# Fitting a minibinder to a DUF2846 domain-containing protein

The surface at issue lies on a DUF2846 domain-containing protein from Alphaproteobacteria. It consists mostly of loops, with a few strand residues and one helical residue. Many of its residues are small, which in general leaves a protein's backbone within reach of a partner.

Target sequence: MRVSSIAVLLMLGLAACEGSNVAMAPPGQDIAGKQFAPPPPGMGAVYFVNPSTASPVLNVTANGQEIGRLGTQTWMRTELAAGPYTLRCRGGGSANAMNMEIAPGNIRYVDVQMLPGQYVCSIRETDPGSGQAAVMSGSRAAQY

Starting minibinder, 78 residues: VSHHKSLEQQVRDRLNAQRDEINKKRNNPEFRRDSAEHYRQLQQQYRRLQQKAKKGKSSKKDKVKALEARAMAELLQQ

Co-folded model of the target and the binder:
Amino acid sequence: MRVSSIAVLLMLGLAACEGSNVAMAPPGQDIAGKQFAPPPPGMGAVYFVNPSTASPVLNVTANGQEIGRLGTQTWMRTELAAGPYTLRCRGGGSANAMNMEIAPGNIRYVDVQMLPGQYVCSIRETDPGSGQAAVMSGSRAAQY
Amino acid sequence: VSHHKSLEQQVRDRLNAQRDEINKKRNNPEFRRDSAEHYRQLQQQYRRLQQKAKKGKSSKKDKVKALEARAMAELLQQ
Repeated sequence: MRVSSIAVLLMLGLAACEGSNVAMAPPGQDIAGKQFAPPPPGMGAVYFVNPSTASPVLNVTANGQEIGRLGTQTWMRTELAAGPYTLRCRGGGSANAMNMEIAPGNIRYVDVQMLPGQYVCSIRETDPGSGQAAVMSGSRAAQY
Repeated sequence: VSHHKSLEQQVRDRLNAQRDEINKKRNNPEFRRDSAEHYRQLQQQYRRLQQKAKKGKSSKKDKVKALEARAMAELLQQ
């Protein structure tokens, strides 16, 4: 049984009321991602986290491939084949990028938010403690 | 403006730091589209947080989010 049967009725109301400005993943996917499970063999996992409030929608790509959209206090997890990546954020009429080399078994945390005082998106790797805290306090955004 | 102020003033000061950058972009079409969508979403967020407050369920974090949504929406308006 998944949390979705009974808790979905309660959780849907609360998730919708958090003021998310992006589509939300089903509650079961939120719970699963909060387990920080290791990635499949040959792959790494990347958590993209936006712990900020009053955020515009920020689009994230990896090597040009659409990962998803982050809004206020949301996160998403994607699993990527090991290798080099250019990660890019875009939103508020701005864009930025970072490079990351992903090794098999890696669980990496990438902070994606508007820079204070600049209205320009920032994308940078953060430590696992900060990343996991942002995931636990946030909600999982739907991905494509 | 004294140094550590009300929560509302601290929120407003932090968000107003973005004013100059926003003003530089006001005529950019991509910014206008993105900011208009952001404004609509802030209004929805504010409405939901006010409903939560009416039900007596608003936390201190919820009150901060509401202040931030209002201040950011005001900053994005002409």

All structures and shifts in binding here are computed predictions, not measurements. A script chooses the changes, always in the binder. Each candidate is built from and compared with the best design so far, called the baseline.

## Candidate 1: H38F

Q: The starting design has no reliable placement on the target, so His38, in binder helix 3, has no assignable partners. Does H38F damage the interface?

A: Yes, predicted binding suffers. Phenylalanine removes a ring's ability to form ordinary hydrogen bonds, but this candidate cannot be placed reliably either, so no contacts explain the decline. The baseline stays.

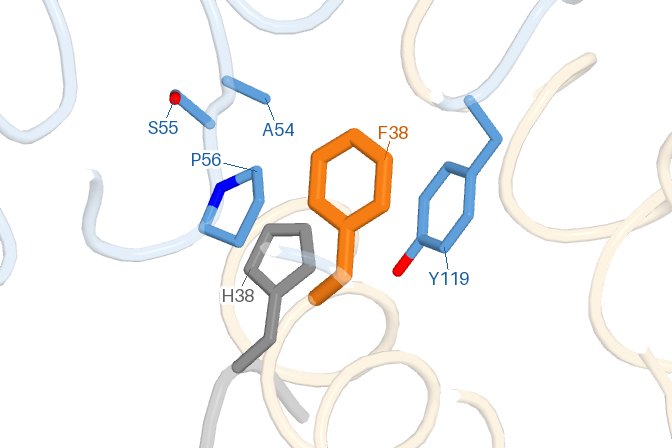
H38F near target Ala54, Ser55, Pro56 and Tyr119, with the old side chain gray, the new one orange and target residues blue. These views use one predicted model apiece and draw its polar contacts as dashes; only those that persist from model to model count as bonds in the text.

## Candidate 2: I22F and Q41H

Q: Binder Ile22 sits in helix 2 and Gln41 in helix 3, both without assignable partners. Do I22F and Q41H leave binding unchanged?

A: No, predicted binding goes up, and a definite pose appears. Phe22 rests against target Tyr119, while His41 lies against target Ser20 and Asn21 and hydrogen-bonds to target Thr72. An aromatic pairing and a polar ring in a polar patch plausibly provide two footholds, though this candidate cannot separate their contributions. Both changes enter the baseline.

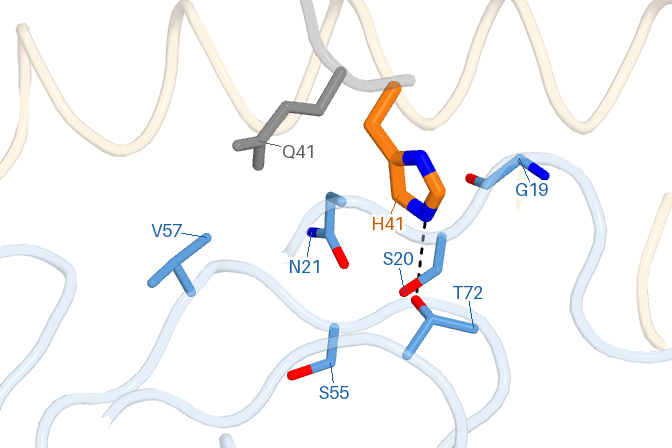
Q41H near target Ser20, Asn21 and Thr72.

## Candidate 3: A17P and E21Y

Q: Neither Ala17, in a binder loop, nor Glu21, in helix 2, touches the target consistently. Do A17P and E21Y weaken or strengthen the grip?

A: They greatly strengthen the modelled grip. Tyr21 lies against target Gln118, and Pro17 grazes target Gly117. Binder Leu15 and Gln18 gain backbone-to-backbone hydrogen bonds with that glycine, and Gln18 also meets target Gln118. Proline may stiffen the loop in a shape suited to this pairing, but neither change is tested alone. Both carry forward.

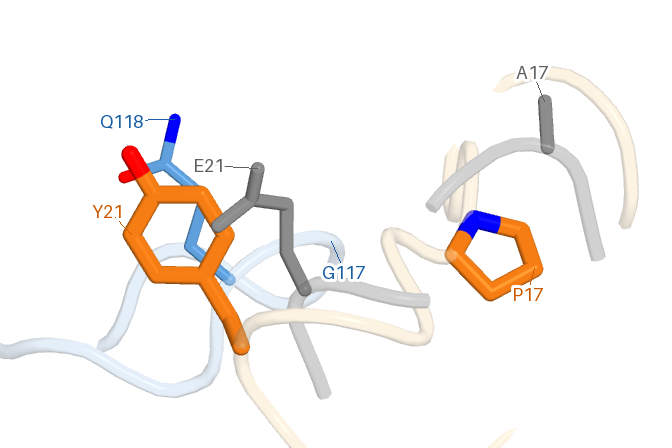
A17P and E21Y beside target Gly117 and Gln118.

## Candidate 4: D34V and K65N

Q: Binder Asp34, in helix 3, touches target Gly92 and hydrogen-bonds to its backbone. Binder Lys65, in helix 4, rests on target Thr53. Do D34V and K65N damage the interface?

A: Yes, predicted binding suffers severely, and no dependable pose remains. Valine's side chain cannot hydrogen-bond, and asparagine lacks lysine's reach, so either loss could be responsible. Neither change is kept.

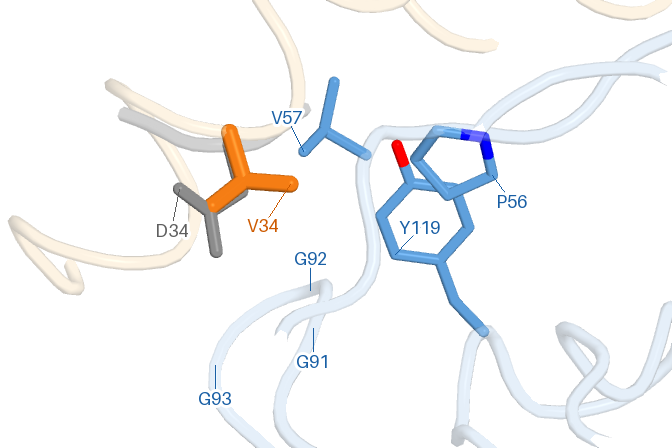
D34V near target Gly91, Gly92 and Gly93.

## Candidate 5: E30L and F31A

Q: In binder helix 3, Glu30 brushes target Arg90, Gly92 and Gly93, while Phe31 presses against target Gly92 and Tyr119. Do E30L and F31A leave binding unchanged?

A: No, computed binding falls sharply, and the placement becomes uncertain. Alanine probably leaves a gap where the ring sits, although losing glutamate's charge may also matter. The baseline stands.

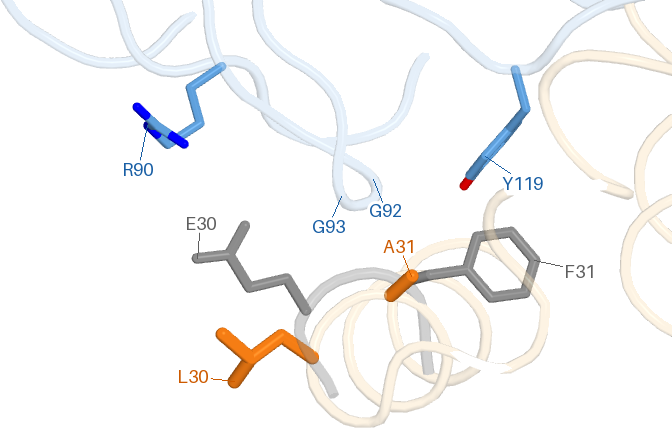
E30L and F31A laid onto the baseline pose, near target Arg90, Gly92, Gly93 and Tyr119.

## Candidate 6: Y21L and Q45Y

Q: Binder Tyr21 contacts target Gln118, and Gln45, in binder helix 3, hydrogen-bonds to the backbone of target Thr53. Do Y21L and Q45Y loosen or tighten the grip?

A: They loosen the predicted grip. Leu21 still meets target Gln118, while Tyr45 touches target Thr53 and Ala54 and hydrogen-bonds to the threonine. Binder Lys25 gains a bond to the backbone of target Gly92, and binder His41 reaches target Ala54. However, both backbone bonds to target Gly117 disappear, as does binder Gln18's contact with target Gln118. These losses seem to outweigh the gains, and the pair is dropped.

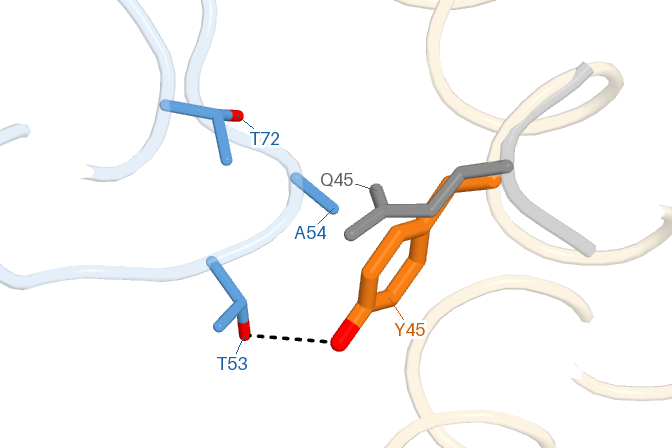
Q45Y near target Thr53, Ala54 and Thr72.

## Candidate 7: F22I

Q: Binder Phe22 rests against target Tyr119. Does restoring the original residue with F22I harm the interface?

A: Yes, binding is expected to suffer. Ile22 still touches the tyrosine, but binder Ser35 no longer does, and binder Leu15 and Lys25 lose their bonds to the backbone of target Gly117 and Gln118, respectively. This isolates a contribution from Phe22, whose flat ring may seat its neighbours better than a branched chain does. Phe22 stays.

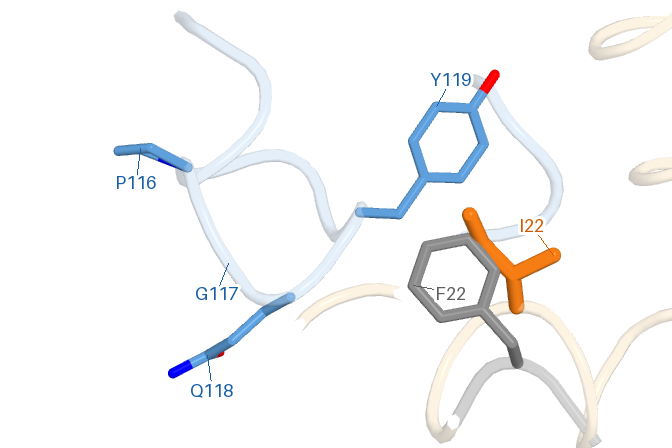
F22I beside target Pro116, Gly117, Gln118 and Tyr119.

## Candidate 8: F31Q and D34S

Q: Binder Phe31 covers target Gly92 and Tyr119, and binder Asp34 bonds to that glycine's backbone. Is binding the same after F31Q and D34S?

A: No, predicted binding drops steeply, with no trustworthy pose. Glutamine lacks an aromatic face and serine may be too short to keep the bond, but the effects cannot be separated. Both are discarded.

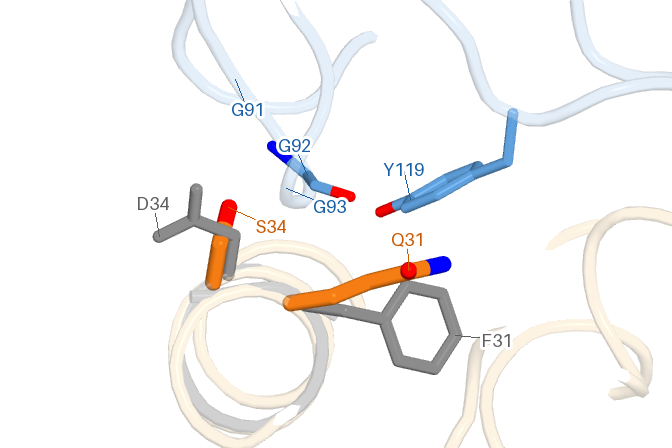
F31Q and D34S laid onto the baseline pose, near target Gly92, Gly93 and Tyr119.

## Candidate 9: D34N and K65N

Q: Binder Asp34 engages target Gly92, and binder Lys65 meets target Thr53. Do D34N and K65N weaken or strengthen the grip?

A: They greatly weaken the computed grip and leave the pose unresolved. Asparagine preserves aspartate's size, so perhaps the charge at position 34 matters. Yet K65N, shared with candidate 4, could explain both results by itself. The baseline is retained.

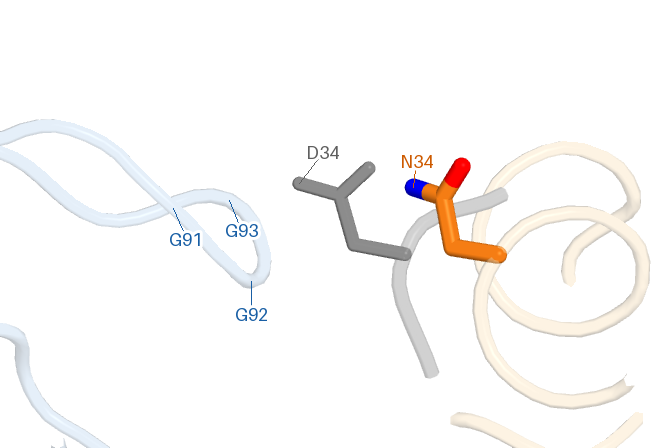
D34N beside target Gly91, Gly92 and Gly93.

## Candidate 10: Y21G and N28D

Q: Binder Tyr21 lies against target Gln118, and Asn28, in a binder loop, skims target Gly93. Do Y21G and N28D damage the interface?

A: No, predicted binding roughly holds. Gly21 makes no lasting contact, and Asp28 still skims the same glycine. The tyrosine ring therefore looks dispensable, unless Asp28 compensates for it. With no clear gain, the baseline keeps Tyr21 and Asn28.

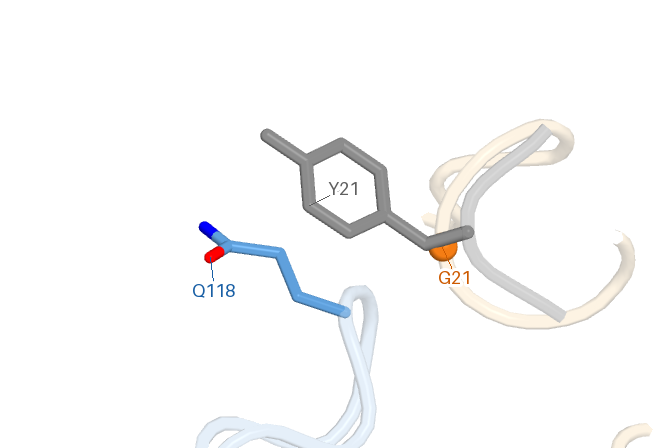
Y21G beside target Gln118.

## Candidate 11: L76H

Q: Leu76, in binder helix 4, sits against target Tyr119. Does L76H leave binding unchanged?

A: No, modelled binding falls a long way. His76 keeps the contact, binder Tyr21 now meets target Tyr119, and binder Tyr21 and Lys25 bond to the backbone of target Gly92 and Gly93, respectively. But the bonds to the backbone of target Gly117 and Gln118 are lost. A polar ring in place of leucine may disturb the hydrophobic packing that aligns this target loop. Leu76 remains.

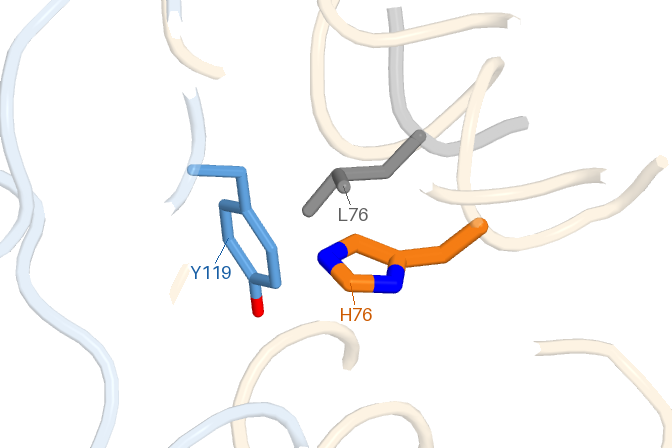
L76H beside target Tyr119.

## Candidate 12: N16H and K25W

Q: Asn16, in a binder loop, grazes target Gly117. Lys25, in binder helix 2, hydrogen-bonds to the backbone of target Gln118 and Tyr119. Do N16H and K25W tighten or loosen the grip?

A: They loosen the predicted grip drastically, and no convincing pose emerges. Lysine's slender chain can bring an amine to backbone carbonyls, which bulky tryptophan probably cannot mimic, though His16 may contribute too. Neither change is adopted.

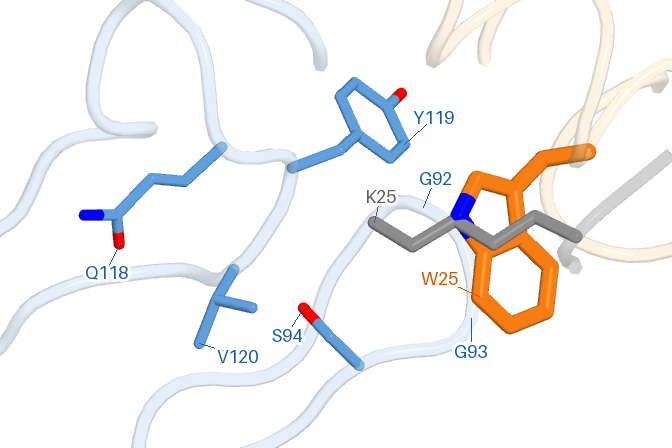
K25W near target Gly92, Gly93, Gln118 and Tyr119.

## Candidate 13: H38N

Q: Binder His38 now nestles among target Ala54, Ser55, Pro56 and Tyr119, hydrogen-bonding to the alanine's backbone and to the tyrosine. Does H38N damage the interface?

A: Yes, predicted binding suffers heavily, and the binder loses its defined placement. Asparagine offers hydrogen bonds without a ring, whereas phenylalanine in candidate 1, on a different baseline, offers the reverse. Bridging these two target loops seems to take both, and His38 stays.

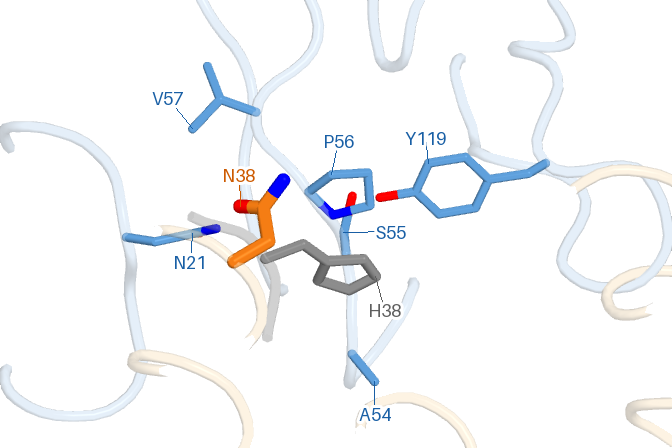
H38N laid onto the baseline pose, among target Ala54, Ser55, Pro56 and Tyr119.

## Candidate 14: K65Y

Q: Binder Lys65 rests on target Thr53. Is binding unaffected by K65Y?

A: No, computed binding plunges, with no reliable pose. This single change shows that position 65 is sensitive in its own right, perhaps because a rigid, neutral ring cannot replace a flexible, charged chain. Lys65 is kept.

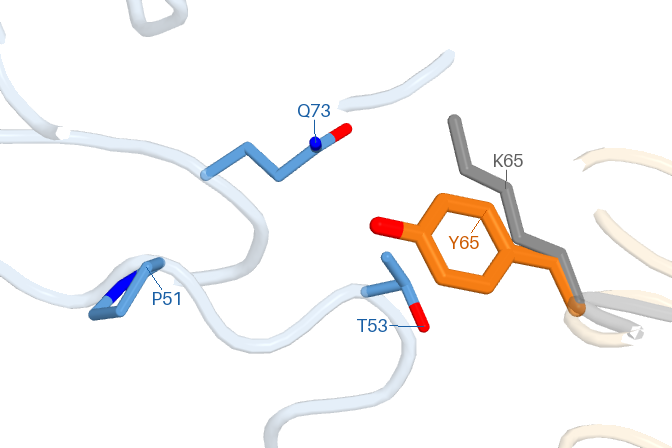
K65Y laid onto the baseline pose, near target Pro51, Thr53 and Gln73.

## Candidate 15: P17I and K65R

Q: Binder Pro17 lightly touches target Gly117, while binder Lys65 meets target Thr53. Do P17I and K65R weaken or strengthen the grip?

A: They weaken the expected grip. Arg65 keeps the threonine contact, but Ile17 has no stable partner. Both backbone bonds to target Gly117 vanish, along with binder Gln18's contact with target Gln118. This fits the idea that proline shapes the binder loop, although arginine may share responsibility. The baseline stands.

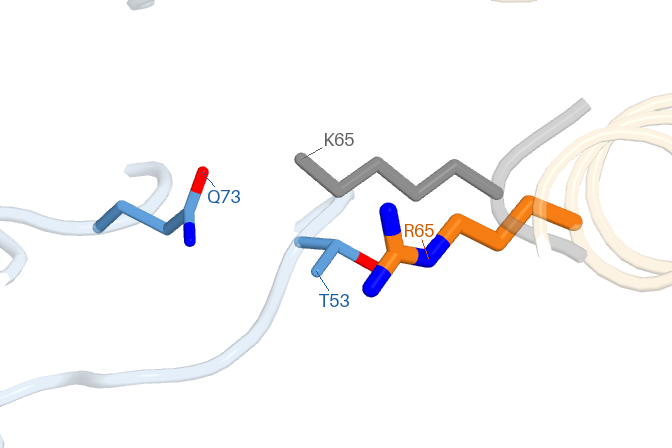
K65R near target Thr53 and Gln73.

## Candidate 16: L15M

Q: Leu15, in binder helix 1, leans on target Pro116 and pairs its backbone with that of target Gly117. Does L15M harm the interface?

A: No, it is predicted to benefit binding. Met15 makes the same contacts, so they do not explain the gain. Its flexible, unbranched chain may simply fit the proline ring more closely. L15M joins the baseline.

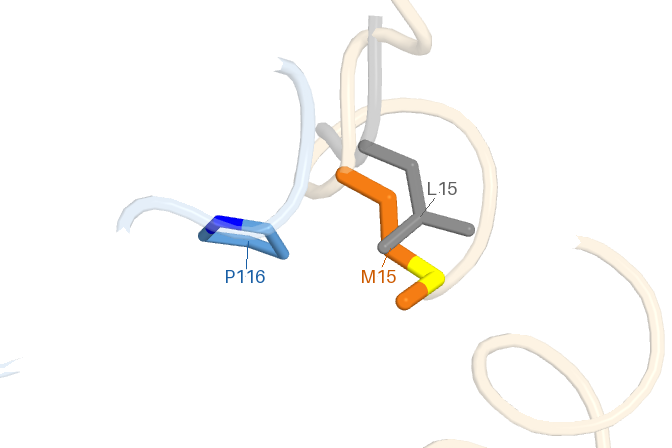
L15M beside target Pro116.

## Candidate 17: K25H and E68F

Q: Binder Lys25 bonds to the backbone of target Gln118 and Tyr119, and Glu68, in binder helix 4, hydrogen-bonds to target Thr53. Do K25H and E68F leave binding unchanged?

A: No, predicted binding goes down sharply, and the pose is uncertain. Histidine has less reach than lysine, and phenylalanine cannot replace glutamate's hydrogen bond, so either site could be the cause. Both changes are dropped.

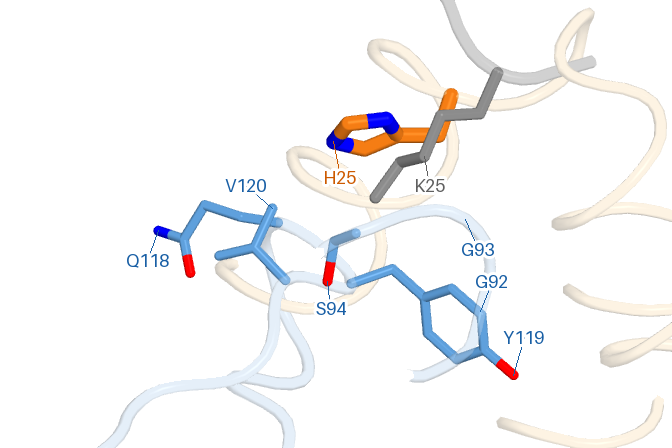
K25H laid onto the baseline pose, near target Gly93, Gln118 and Tyr119.

## Candidate 18: E30R

Q: In the current baseline, binder Glu30 lies against target Gly93. Does E30R weaken or strengthen the grip?

A: It greatly weakens the modelled grip. The binder shifts, and Arg30 meets target Thr53 instead. Reversing the charge near target Arg90 may disfavor the earlier arrangement, though no salt bridge is seen there. Glu30 remains.

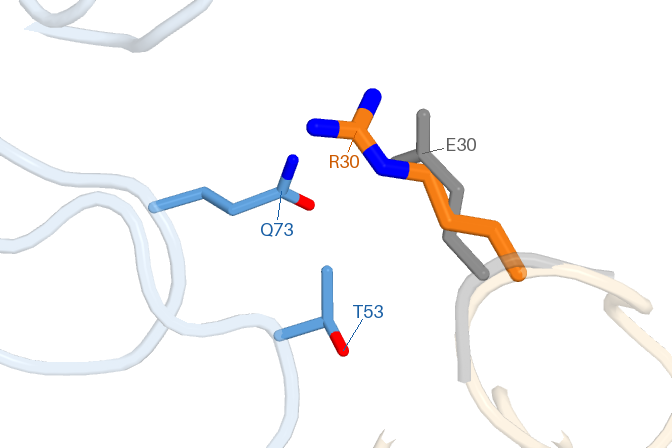
E30R near target Thr53 and Gln73, with the baseline binder laid onto the new pose.

## Candidate 19: F31W and R48S

Q: Binder Phe31 contacts target Gly92 and Tyr119, and Arg48, in binder helix 3, hydrogen-bonds to the backbone of target Cys17. Do F31W and R48S damage the interface?

A: Yes, predicted binding suffers severely, and no clear placement survives. Tryptophan may crowd the site, serine may fall short of the target backbone, or both. Neither is kept.

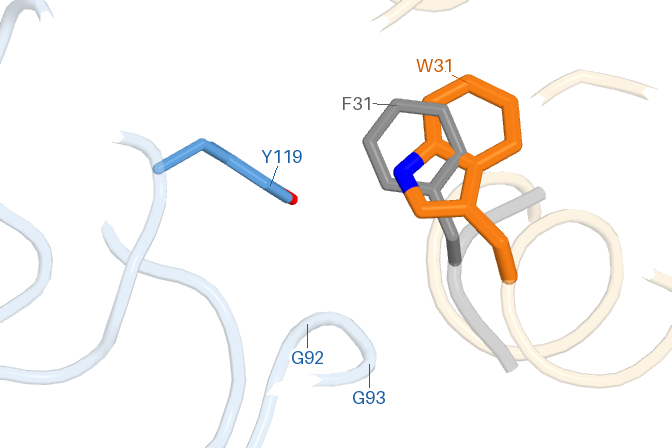
F31W near target Gly92, Gly93 and Tyr119.

## The resulting design

The best design is candidate 16, which carries L15M, A17P, E21Y, I22F and Q41H. Its interface is modelled with confidence, and its predicted binding is far better than the starting design's.

Final sequence: VSHHKSLEQQVRDRMNPQRDYFNKKRNNPEFRRDSAEHYRHLQQQYRRLQQKAKKGKSSKKDKVKALEARAMAELLQQ

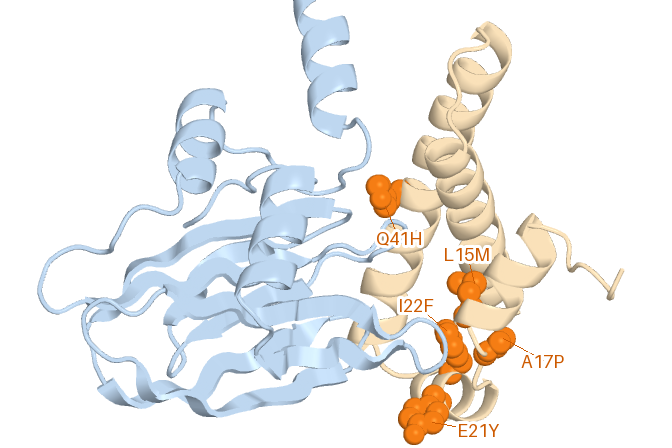
The final complex, with the target pale blue, the binder pale orange and side chains that differ from the start as orange spheres.

## What this target wants from a binder

The predictions favor surrounding target Tyr119 with hydrophobic side chains, here binder Phe22, Phe31, Met72 and Leu76. They also favor a hydrogen-bonding ring, binder His38, linking that tyrosine to the target loop at Ala54 to Pro56. Single changes support Phe22, His38 and Leu76, whereas Phe31 is altered only in pairs and Met72 is untested.

Bonds to the target's backbone appear important too. Binder Met15 and Gln18 pair with target Gly117, probably helped by binder Pro17, and methionine is preferred to leucine beside target Pro116. Binder Lys25 reaches target Gln118 and Tyr119, and binder Asp34 reaches target Gly92. Elsewhere, the favored design uses polar side chains: His41 at target Thr72, Arg48 at target Cys17, and Gln45, Lys65 and Glu68 around target Thr53. Binder position 21 seems more tolerant.

The predictions argue against tyrosine at binder position 65, arginine at 30 and histidine at 76, and less directly against rings at 25 or replacing Asp34. They also disfavor gaining contacts elsewhere at the cost of the backbone pairing with target Gly117.